# A nanobody against glutamate racemase

The target is glutamate racemase from Eubacteriaceae: MGNKDLPIGVMDSGVGGLTVAKELIRLLPCENVIYFGDSKRMPYGNKTEEEIVYLANKIIEFLENIGVKGILLACNTVSSQIHKLRSNVPLFGIIEAGCEAALDATVNSEIGLIATVATVKSSVYERTLEKMDSSKTILSNDSRKLPKIINDHLERRDLLDIHIKECIDPILEKGNIKELILGCSHFPIIQKEIQELYPNLVLINPASKQVKKIQTYLEEKNFLRQCQDHTVQIYTTNGIEEFKATLNRLEIGEYSLDKVKLLEGD

The starting nanobody, numbered sequentially along its chain: QVKLEESGGGLVQAGGSLRLSCAASGRNFIIYLMGWFRQTPGKERELVAAIGGLGGRTHYADSVKGRFTISRDNAKSTVYLQMNSLKPEDTAVYYCAAALVSDDWDYWGPGTQVTVSS

Modelled complex:
């Protein structure tokens, strides 16, 4: 199997990265996809930087053992540590993509962000945006339980509405934003619900821009796969049922889904 | 998990060739880094060759480079070791092994004897 035929890896702490996988399938329909979601250790947003790096490196090793030509870090929390990760293939983070997408959409000086506690504490969105356009600022709030609610209770609209408002209303009280970055891979799963609650916000899903970044890389290297049979293979360390619910909601199409061991004791 | 069983060992004269096979049973064969190890009495097992899940990434011990070739057939869930230009020093029990994460060789076959006579 040559470099063109190698799959693209997508990794996340859970089901949220399927929002990136969906965009990957849509924009690059000839590419084989290997997805890894570490649902047993979700949420990553409450972990230390050292724990996040350790776990991410194990997932990268897993994907490298299969053989991938590049890895999309769909997890914002993992992407905040991208410089500390070890990989023999290119890594494509989601945070730079999110900032680029927000700048494409905005004319305002203030941009909203909802993200995990770890992502907010790292200040990585603020630093990344400042480098791109120092006239812009981030008004952020941490998402606390929302990623877990999405992962485990996607059908409970009452719980979703409560937690969405807890995350977003404080930002709206601080400033007059029009754009809100969905700074966790889980948030685009409920983008419709968020939009219904906040019809005047422009919601920024970084997934499309992240896929365009790897597309550009593959074009430059002449590594794009020619269209023929392609596969979507999904591996998780737990939570088969919540993966099926999210896959159905995202209308992913044909896939294989398997529970696998990543660490001793899994 | 994965269960491994080797075949193809035996007696061969120096300069000859053998092909070892390792049949894997279980799900998700492609997620395993597959390897061949060998062991002589009184010594530790040594890695001879390794191959990634999709077959593009290989590693060989210096003592076998150019003489041995590792390959895999994912449709048959089988790993092969083609051993050419055999030397008496290649005499050992050869083991098939699998790792889910690099250097964690958790799964082993029972081994097959290769004897190279001068």
């Amino acid at each position: 199997m040559g470099n063109k035929d190698l799959p693209i890896g997508v990794m996340d702490s859970g089901v949220g990265g399927l929002t990136v996988a969906k965009e990957l399938i849509r924009l690059l329909p000839c590419e084989n996809v290997i997805y890894f979601g570490d649902s047993k250790r979700m949420p990553y947003g409450n972990k230390t930087e050292e724990e996040i790096v350790y776990l991410a490196n194990k997932i990268i090793e897993f994907l490298e053992n299969i053989g991938v030509k590049g890895i999309l870090l769909a997890c914002n929390t993992v992407s905040s540590q991208i410089h500390k990760l070890r990989s023999n293939v290119p890594l494509f983070g989601i945070i730079e993509a999110g900032c680029e997408a927000a700048l494409d959409a905005t004319v305002n000086s203030e941009i909203g962000l909802i993200a995990t506690v770890a992502t907010v504490k790292s200040s990585v969105y603020e630093r990344t945006l400042e480098k791109m356009d120092s006239s812009k600022t981030i008004l952020s709030n941490d998402s606390r339980k929302l990623p877990k609610i999405i992962n485990d209770h996607l059908e409970r609209r009452d719980l979703l509405d409560i937690h969405i408002k807890e995350c977003i209303d404080p930002i709206l009280e601080k400033g007059n934003i029009k754009e809100l970055i969905l700074g966790c891979s889980h948030f685009p799963i409920i983008q419709k619900e968020i939009q219904e609650l906040y019809p005047n916000l422009v919601l920024i899903n970084p997934a499309s821009k992240q896929v365009k970044k790897i597309q550009t890389y593959l074009e430059e290297k002449n590594f794009l796969r020619q269209c023929q049979d392609h596969t979507v293979q999904i591996y998780t360390t737990n939570g088969i049922e919540e993966f099926k619910a999210t896959l159905n909601r995202l209308e992913i199409g044909e896939y294989s889904l398997d529970k696998v061991k990543l660490l001793e004791g899994d | 998990q994965v269960k491994l069983e080797e075949s193809g060992g035996g007696l061969v004269q120096a300069g000859g060739s053998l092909r070892l096979s390792c049949a894997a049973s279980g799900r998700n064969f492609i997620i395993y880094l597959m390897g061949w190890f060998r062991q002589t009495p009184g010594k530790e097992r040594e890695l001879v060759a390794a191959i990634g899940g999709l077959g593009g990434r290989t590693h060989y011990a210096d003592s076998v480079k150019g003489r041995f070739t590792i390959s895999r057939d994912n449709a048959k869930s089988t790993v092969y070791l083609q051993m050419n230009s055999l030397k008496p020093e290649d005499t050992a029990v050869y083991y098939c092994a699998a790792a889910l994460v690099s250097d964690d060789w958790d799964y082993w076959g029972p081994g097959t004897q290769v004897t190279v006579s001068s």

All structures and binding outcomes here are computed predictions, not measurements.

## CDR1 and CDR2

Is the nanobody a worse binder with proline in place of Ile31 in CDR1? Yes, it is predicted to bind worse. Ile31 rests against the target's Phe62, Ile66, Tyr235 and Val260, and the variant has no reliable pose. Proline probably fills this hydrophobic patch less well and constrains the loop.

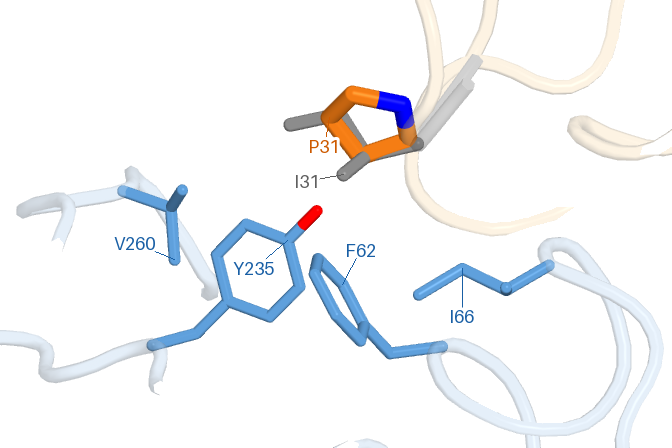
Proline in place of Ile31 near target Phe62, Ile66, Tyr235 and Val260, with the old side chain gray, the new one orange and the target's residues blue. These views use one predicted model apiece and draw its polar contacts as dashes; the discussion ignores those that don't recur across predictions.

Is the binder improved by lysine in place of Arg27 together with proline in place of Leu54? It appears not; predicted binding worsens sharply, and the pose becomes uncertain. Arg27 forms a salt bridge with target Asp258, while Leu54 in CDR2 touches target Pro7 and Ile66 and hydrogen-bonds to Ile66, backbone to backbone. Lysine keeps the charge and proline lacks a backbone NH, so proline is the likelier cause, though neither is tested alone.

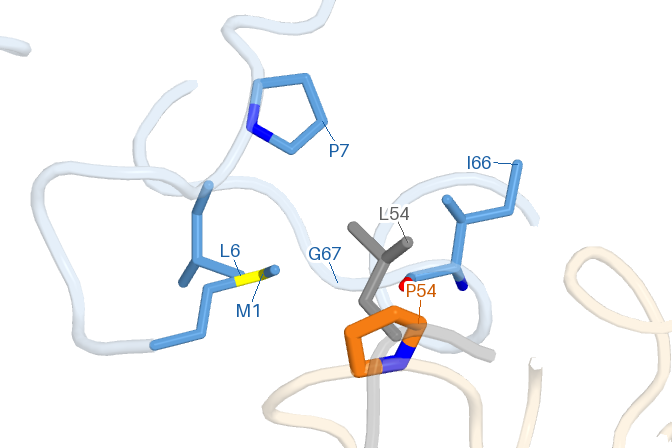
Proline in place of Leu54 near target Pro7 and Ile66.

Does asparagine in place of Gly53 compromise binding relative to the parent sequence, the best design so far? Yes, severely, according to the prediction. Gly53 hydrogen-bonds through its backbone to the backbone of target Asn65, and the variant finds no dependable placement. Such a close approach may leave no room for a side chain.

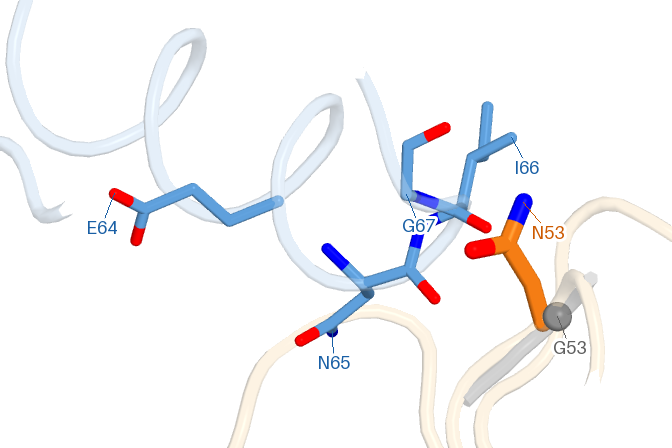
Asparagine in place of Gly53, overlaid on the earlier pose near target Asn65 and Ile66.

## The loops around the target's Asn65

If the binder carried alanine in place of Gly55 and valine in place of Leu100, would its binding get stronger? Yes, it is predicted to get much stronger. Ala55 reaches target Leu6, where glycine has no steady contact. In CDR3, Val100 keeps the backbone hydrogen bond to target Asn65 but lies against Phe62 instead of Lys261, a more natural partner for a hydrophobic side chain.

Elsewhere, the binder's Asn28 meets target Tyr235, Val101 meets Phe62, and Asp106 forms a salt bridge with Lys261, while the binder's Arg57 and Ser102 lose hydrogen bonds to target Glu64 and Asn65, respectively. Both mutations join the parent sequence.

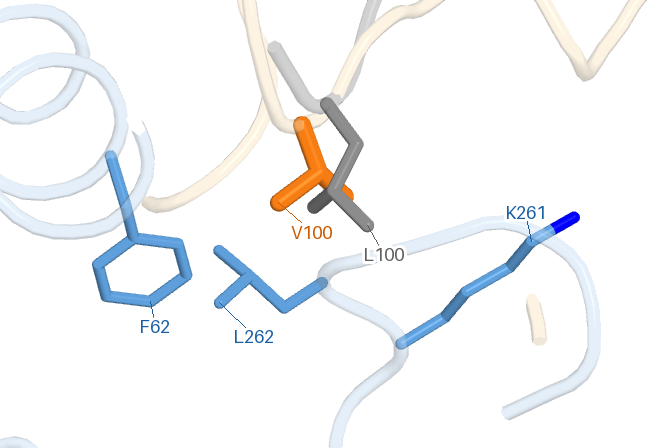
Valine in place of Leu100 near target Phe62, Lys261 and Leu262.

True or false: relative to this new parent sequence, glutamate in place of Gly53 would favor binding. False; it is expected to disfavor binding strongly. No convincing pose remains. Glutamate brings both bulk and charge to the spot where glycine meets the backbone of target Asn65.

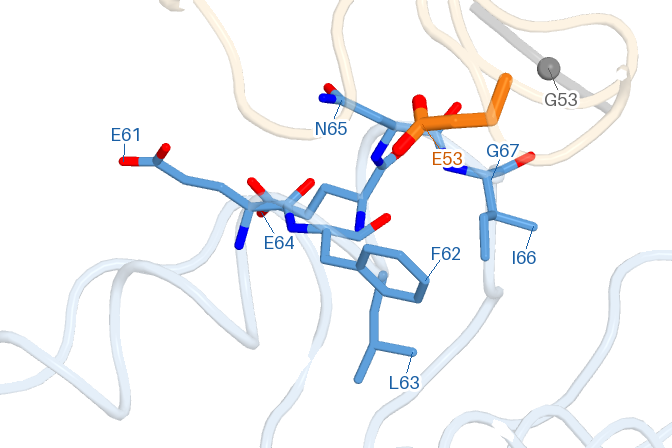
Glutamate in place of Gly53, overlaid on the earlier pose near target Glu64, Asn65 and Ile66.

Is the nanobody a worse binder with glycine in place of Leu33 and tyrosine in place of Leu54? Yes, modelled binding is far worse, and the variant cannot be placed reliably. In the parent sequence, Leu33 only grazes target Asn65, while Leu54 nestles against Met1, Pro7 and Ile66. Glycine might loosen CDR1 and tyrosine might crowd CDR2, but their effects cannot be separated.

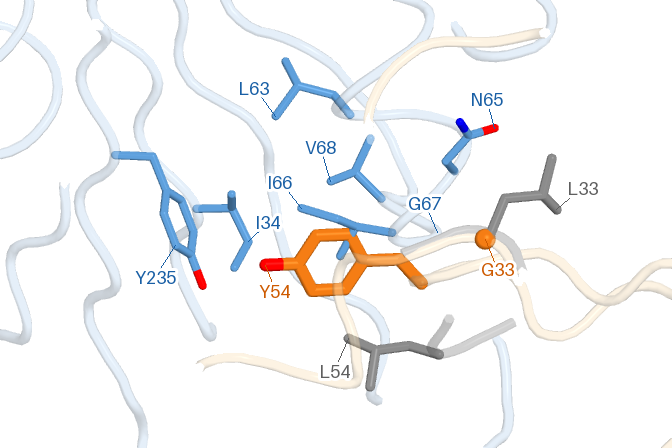
Tyrosine in place of Leu54 and glycine in place of Leu33, overlaid on the earlier pose near target Asn65, Ile66 and Tyr235.

Is the binder improved by tryptophan in place of Gly53? It appears not; computed binding falls steeply, with no trustworthy pose. Amide, acid and aromatic side chains all fare alike, suggesting that the backbone contact with target Asn65 depends on glycine's small size or flexibility.

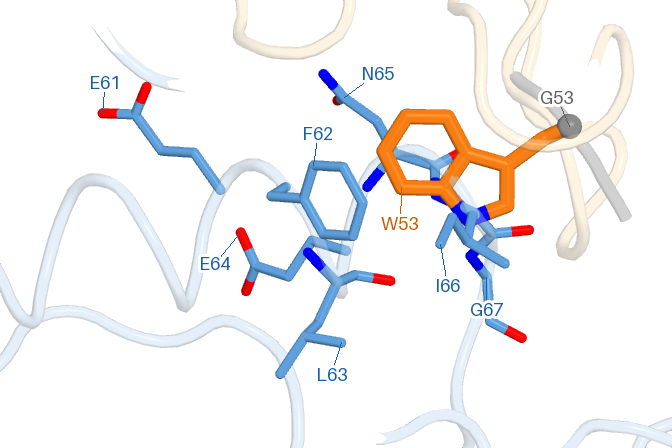
Tryptophan in place of Gly53, overlaid on the earlier pose near target Asn65 and Ile66.

Does glycine in place of Ala55 compromise binding relative to the parent sequence? No, it roughly matches it in the prediction. The contact with target Leu6 goes, as do those of binder Ile31 with Ile66 and binder Asp106 with Lys261. In exchange, the binder's Gly53 and Ser102 gain hydrogen bonds to target Ile66 and Asn65, respectively.

This variant differs from the start only by Val100, so valine appears to account for most of the earlier gain. The parent sequence keeps Ala55.

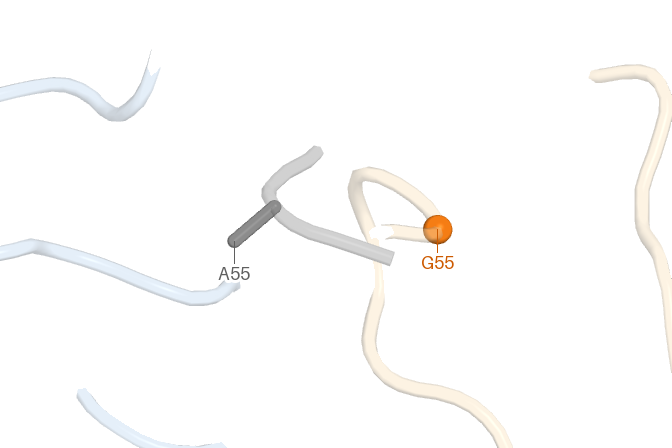
Glycine in place of Ala55, with the old binder overlaid on the new pose and no target residue close enough to draw.

## Along the target's helix and its N-terminal loop

If the binder carried threonine in place of Val101 and aspartate in place of Tyr107, would its binding get stronger? No, predicted binding stays about the same. Val101 lies against target Glu61 and Phe62. The similarly shaped threonine gives up Phe62 but touches and hydrogen-bonds to Lys58, and binder Ser102 gains hydrogen bonds to Glu61. Tyr107 only brushes target Lys261, and aspartate makes no lasting contact. Polar gains may offset the lost hydrophobic contact, and neither mutation is kept.

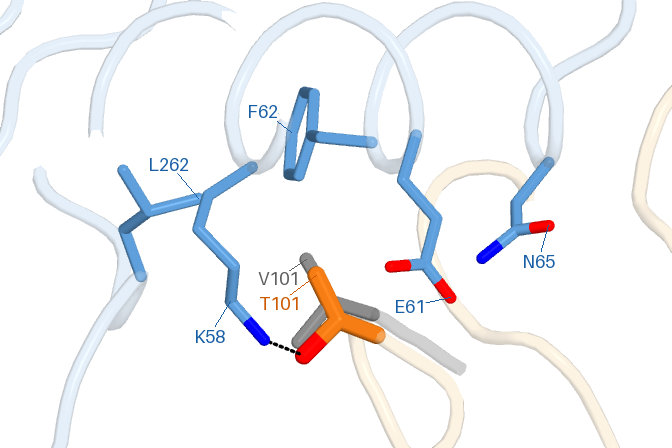
Threonine in place of Val101 near target Lys58, Glu61 and Phe62.

True or false: threonine in place of Leu33 would favor binding. False; the prediction is a large loss, with no settled pose. Leucine's faint contact with target Asn65 does not explain this. It may instead support the binder's own loops.

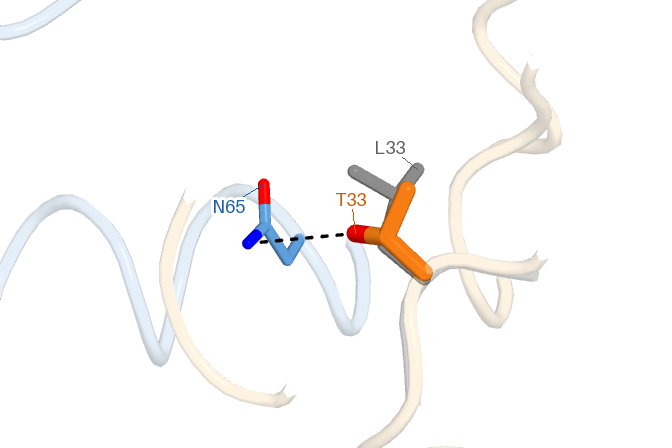
Threonine in place of Leu33 near target Asn65.

Is the nanobody a worse binder with asparagine in place of Val101? Yes, it is predicted to bind far worse, and its placement is uncertain. Since threonine is tolerated here, at least alongside Asp107, polarity alone is an unlikely reason. Asparagine lacks the methyl groups that valine and threonine can offer the surface around target Glu61 and Phe62.

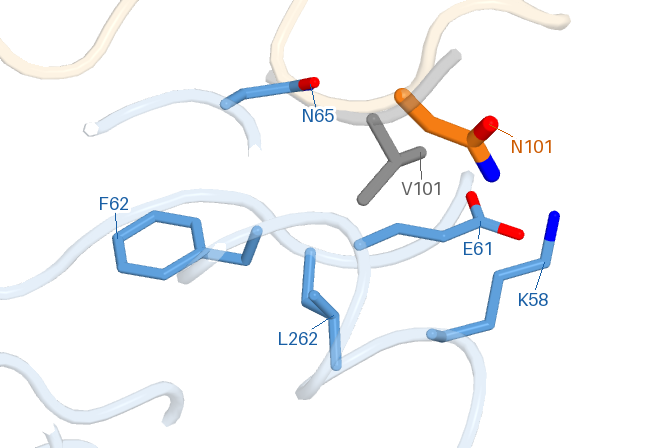
Asparagine in place of Val101, overlaid on the earlier pose near target Lys58, Glu61 and Phe62.

Is the binder improved by phenylalanine in place of Leu33? It appears not; modelled binding worsens greatly. The ring does press against target Asn65, which leucine scarcely reaches, so the contacts do not account for the loss. With both smaller and larger replacements faring badly, leucine's particular shape seems to matter.

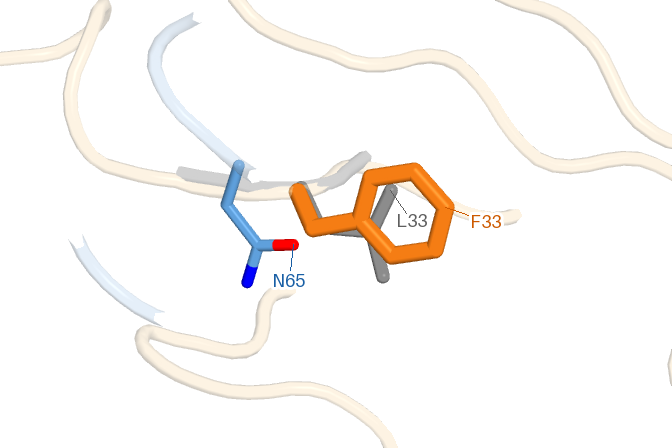
Phenylalanine in place of Leu33 near target Asn65.

Does valine in place of Ala55 compromise binding relative to the parent sequence? Yes, it is predicted to weaken it. Both residues touch target Leu6, so the contacts offer no explanation. Glycine and alanine perform alike, which suggests that a branched side chain fits this part of CDR2 less easily.

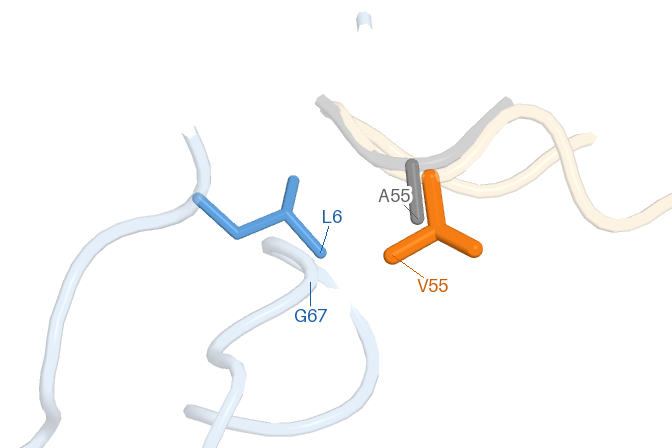
Valine in place of Ala55 near target Leu6 and Gly67.

If the binder carried alanine in place of Gly53 and threonine in place of Ala55, would its binding get stronger? No, it is expected to weaken considerably, and no reliable pose emerges. Alanine adds a methyl where the binder meets the backbone of target Asn65, and threonine puts a branch beside Leu6. Earlier variants make both suspect, and either could be responsible.

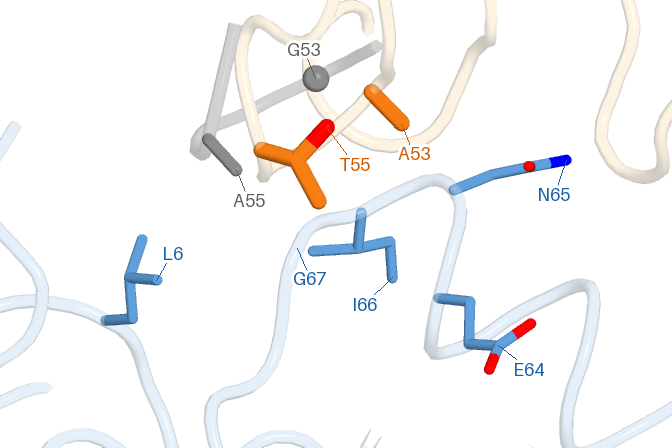
Threonine in place of Ala55 and alanine in place of Gly53, overlaid on the earlier pose near target Leu6 and Asn65.

## CDR3 between the target's helix and C-terminal loop

True or false: leucine in place of Val101 would favor binding. True, according to the prediction. Leucine keeps target Glu61 and Phe62 and also reaches Lys58 and Leu262, its longer hydrophobic side chain apparently spanning the gap from helix to loop. Binder Ser102 gains backbone and side-chain hydrogen bonds to target Glu61, although Ala55 slips away from target Leu6. Leu101 joins the parent sequence.

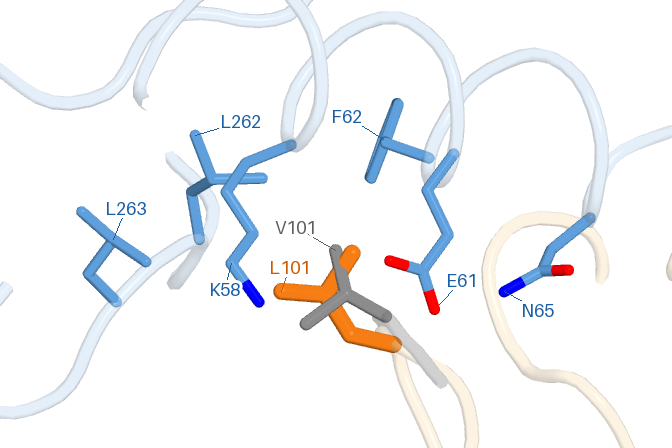
Leucine in place of Val101 near target Lys58, Glu61, Phe62 and Leu262.

Is the nanobody a worse binder with glutamate in place of Asp106? No, it is predicted to bind better. Glutamate preserves the salt bridge with target Lys261 and also lies against that lysine, probably thanks to its extra methylene. Binder Asp103 gains a salt bridge with target Lys58, and the binder's Leu33 and Ala55 settle against target Asn65 and Leu6, respectively. Glu106 is carried forward.

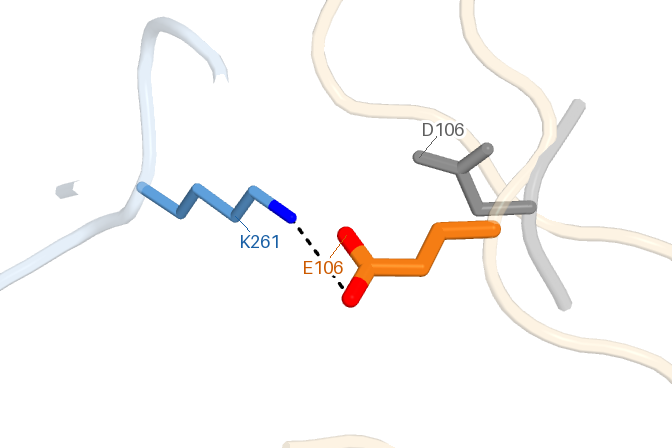
Glutamate in place of Asp106 near target Lys261.

Is the binder now improved by valine in place of Leu101? It appears not; computed binding drops sharply. Valine retains target Glu61 and Phe62 but falls short of Lys58 and Leu262, and binder Asp103 loses its salt bridge with Lys58. Leucine's reach seems to help hold the neighboring CDR3 residues in position, and it stays.

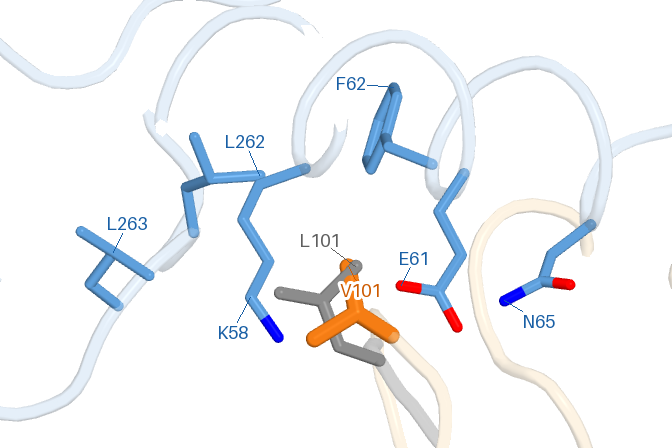
Valine in place of Leu101 near target Lys58, Glu61, Phe62 and Leu262.

## What the target wants

The best design carries Ala55, Val100, Leu101 and Glu106, and is predicted to bind far better than the start, with a confidently modelled interface: QVKLEESGGGLVQAGGSLRLSCAASGRNFIIYLMGWFRQTPGKERELVAAIGGLAGRTHYADSVKGRFTISRDNAKSTVYLQMNSLKPEDTAVYYCAAAVLSDDWEYWGPGTQVTVSS

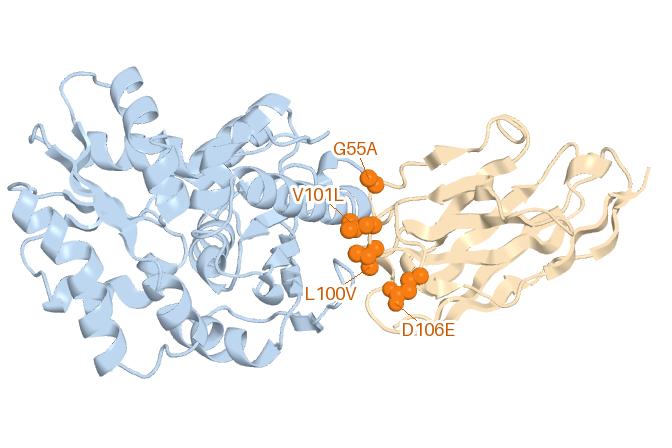
The final complex, with the target pale blue, the binder pale orange and the side chains that differ from the start as orange spheres.

The predictions favor hydrophobic side chains around the target's Phe62 and Ile66: the binder's Ile31, Leu54, a compact Val100 and a longer Leu101 that extends to target Leu262. Backbone hydrogen bonds tie the binder's Gly53 and Val100 to target Asn65, and Leu54 to Ile66.

Around this core, the preferred design pairs complementary charges: binder Arg27 with target Asp258, Asp103 with Lys58, and Glu106, rather than aspartate, with Lys261. Binder Ser102 adds hydrogen bonds to target Glu61.

On the binder, the predictions favor keeping glycine at 53, leucine at 33 despite its modest contact, and alanine or glycine at 55. They argue against proline at 31, valine at 55, and asparagine or a return to valine at 101. Proline and tyrosine at 54 also look risky, though each is seen only alongside another mutation.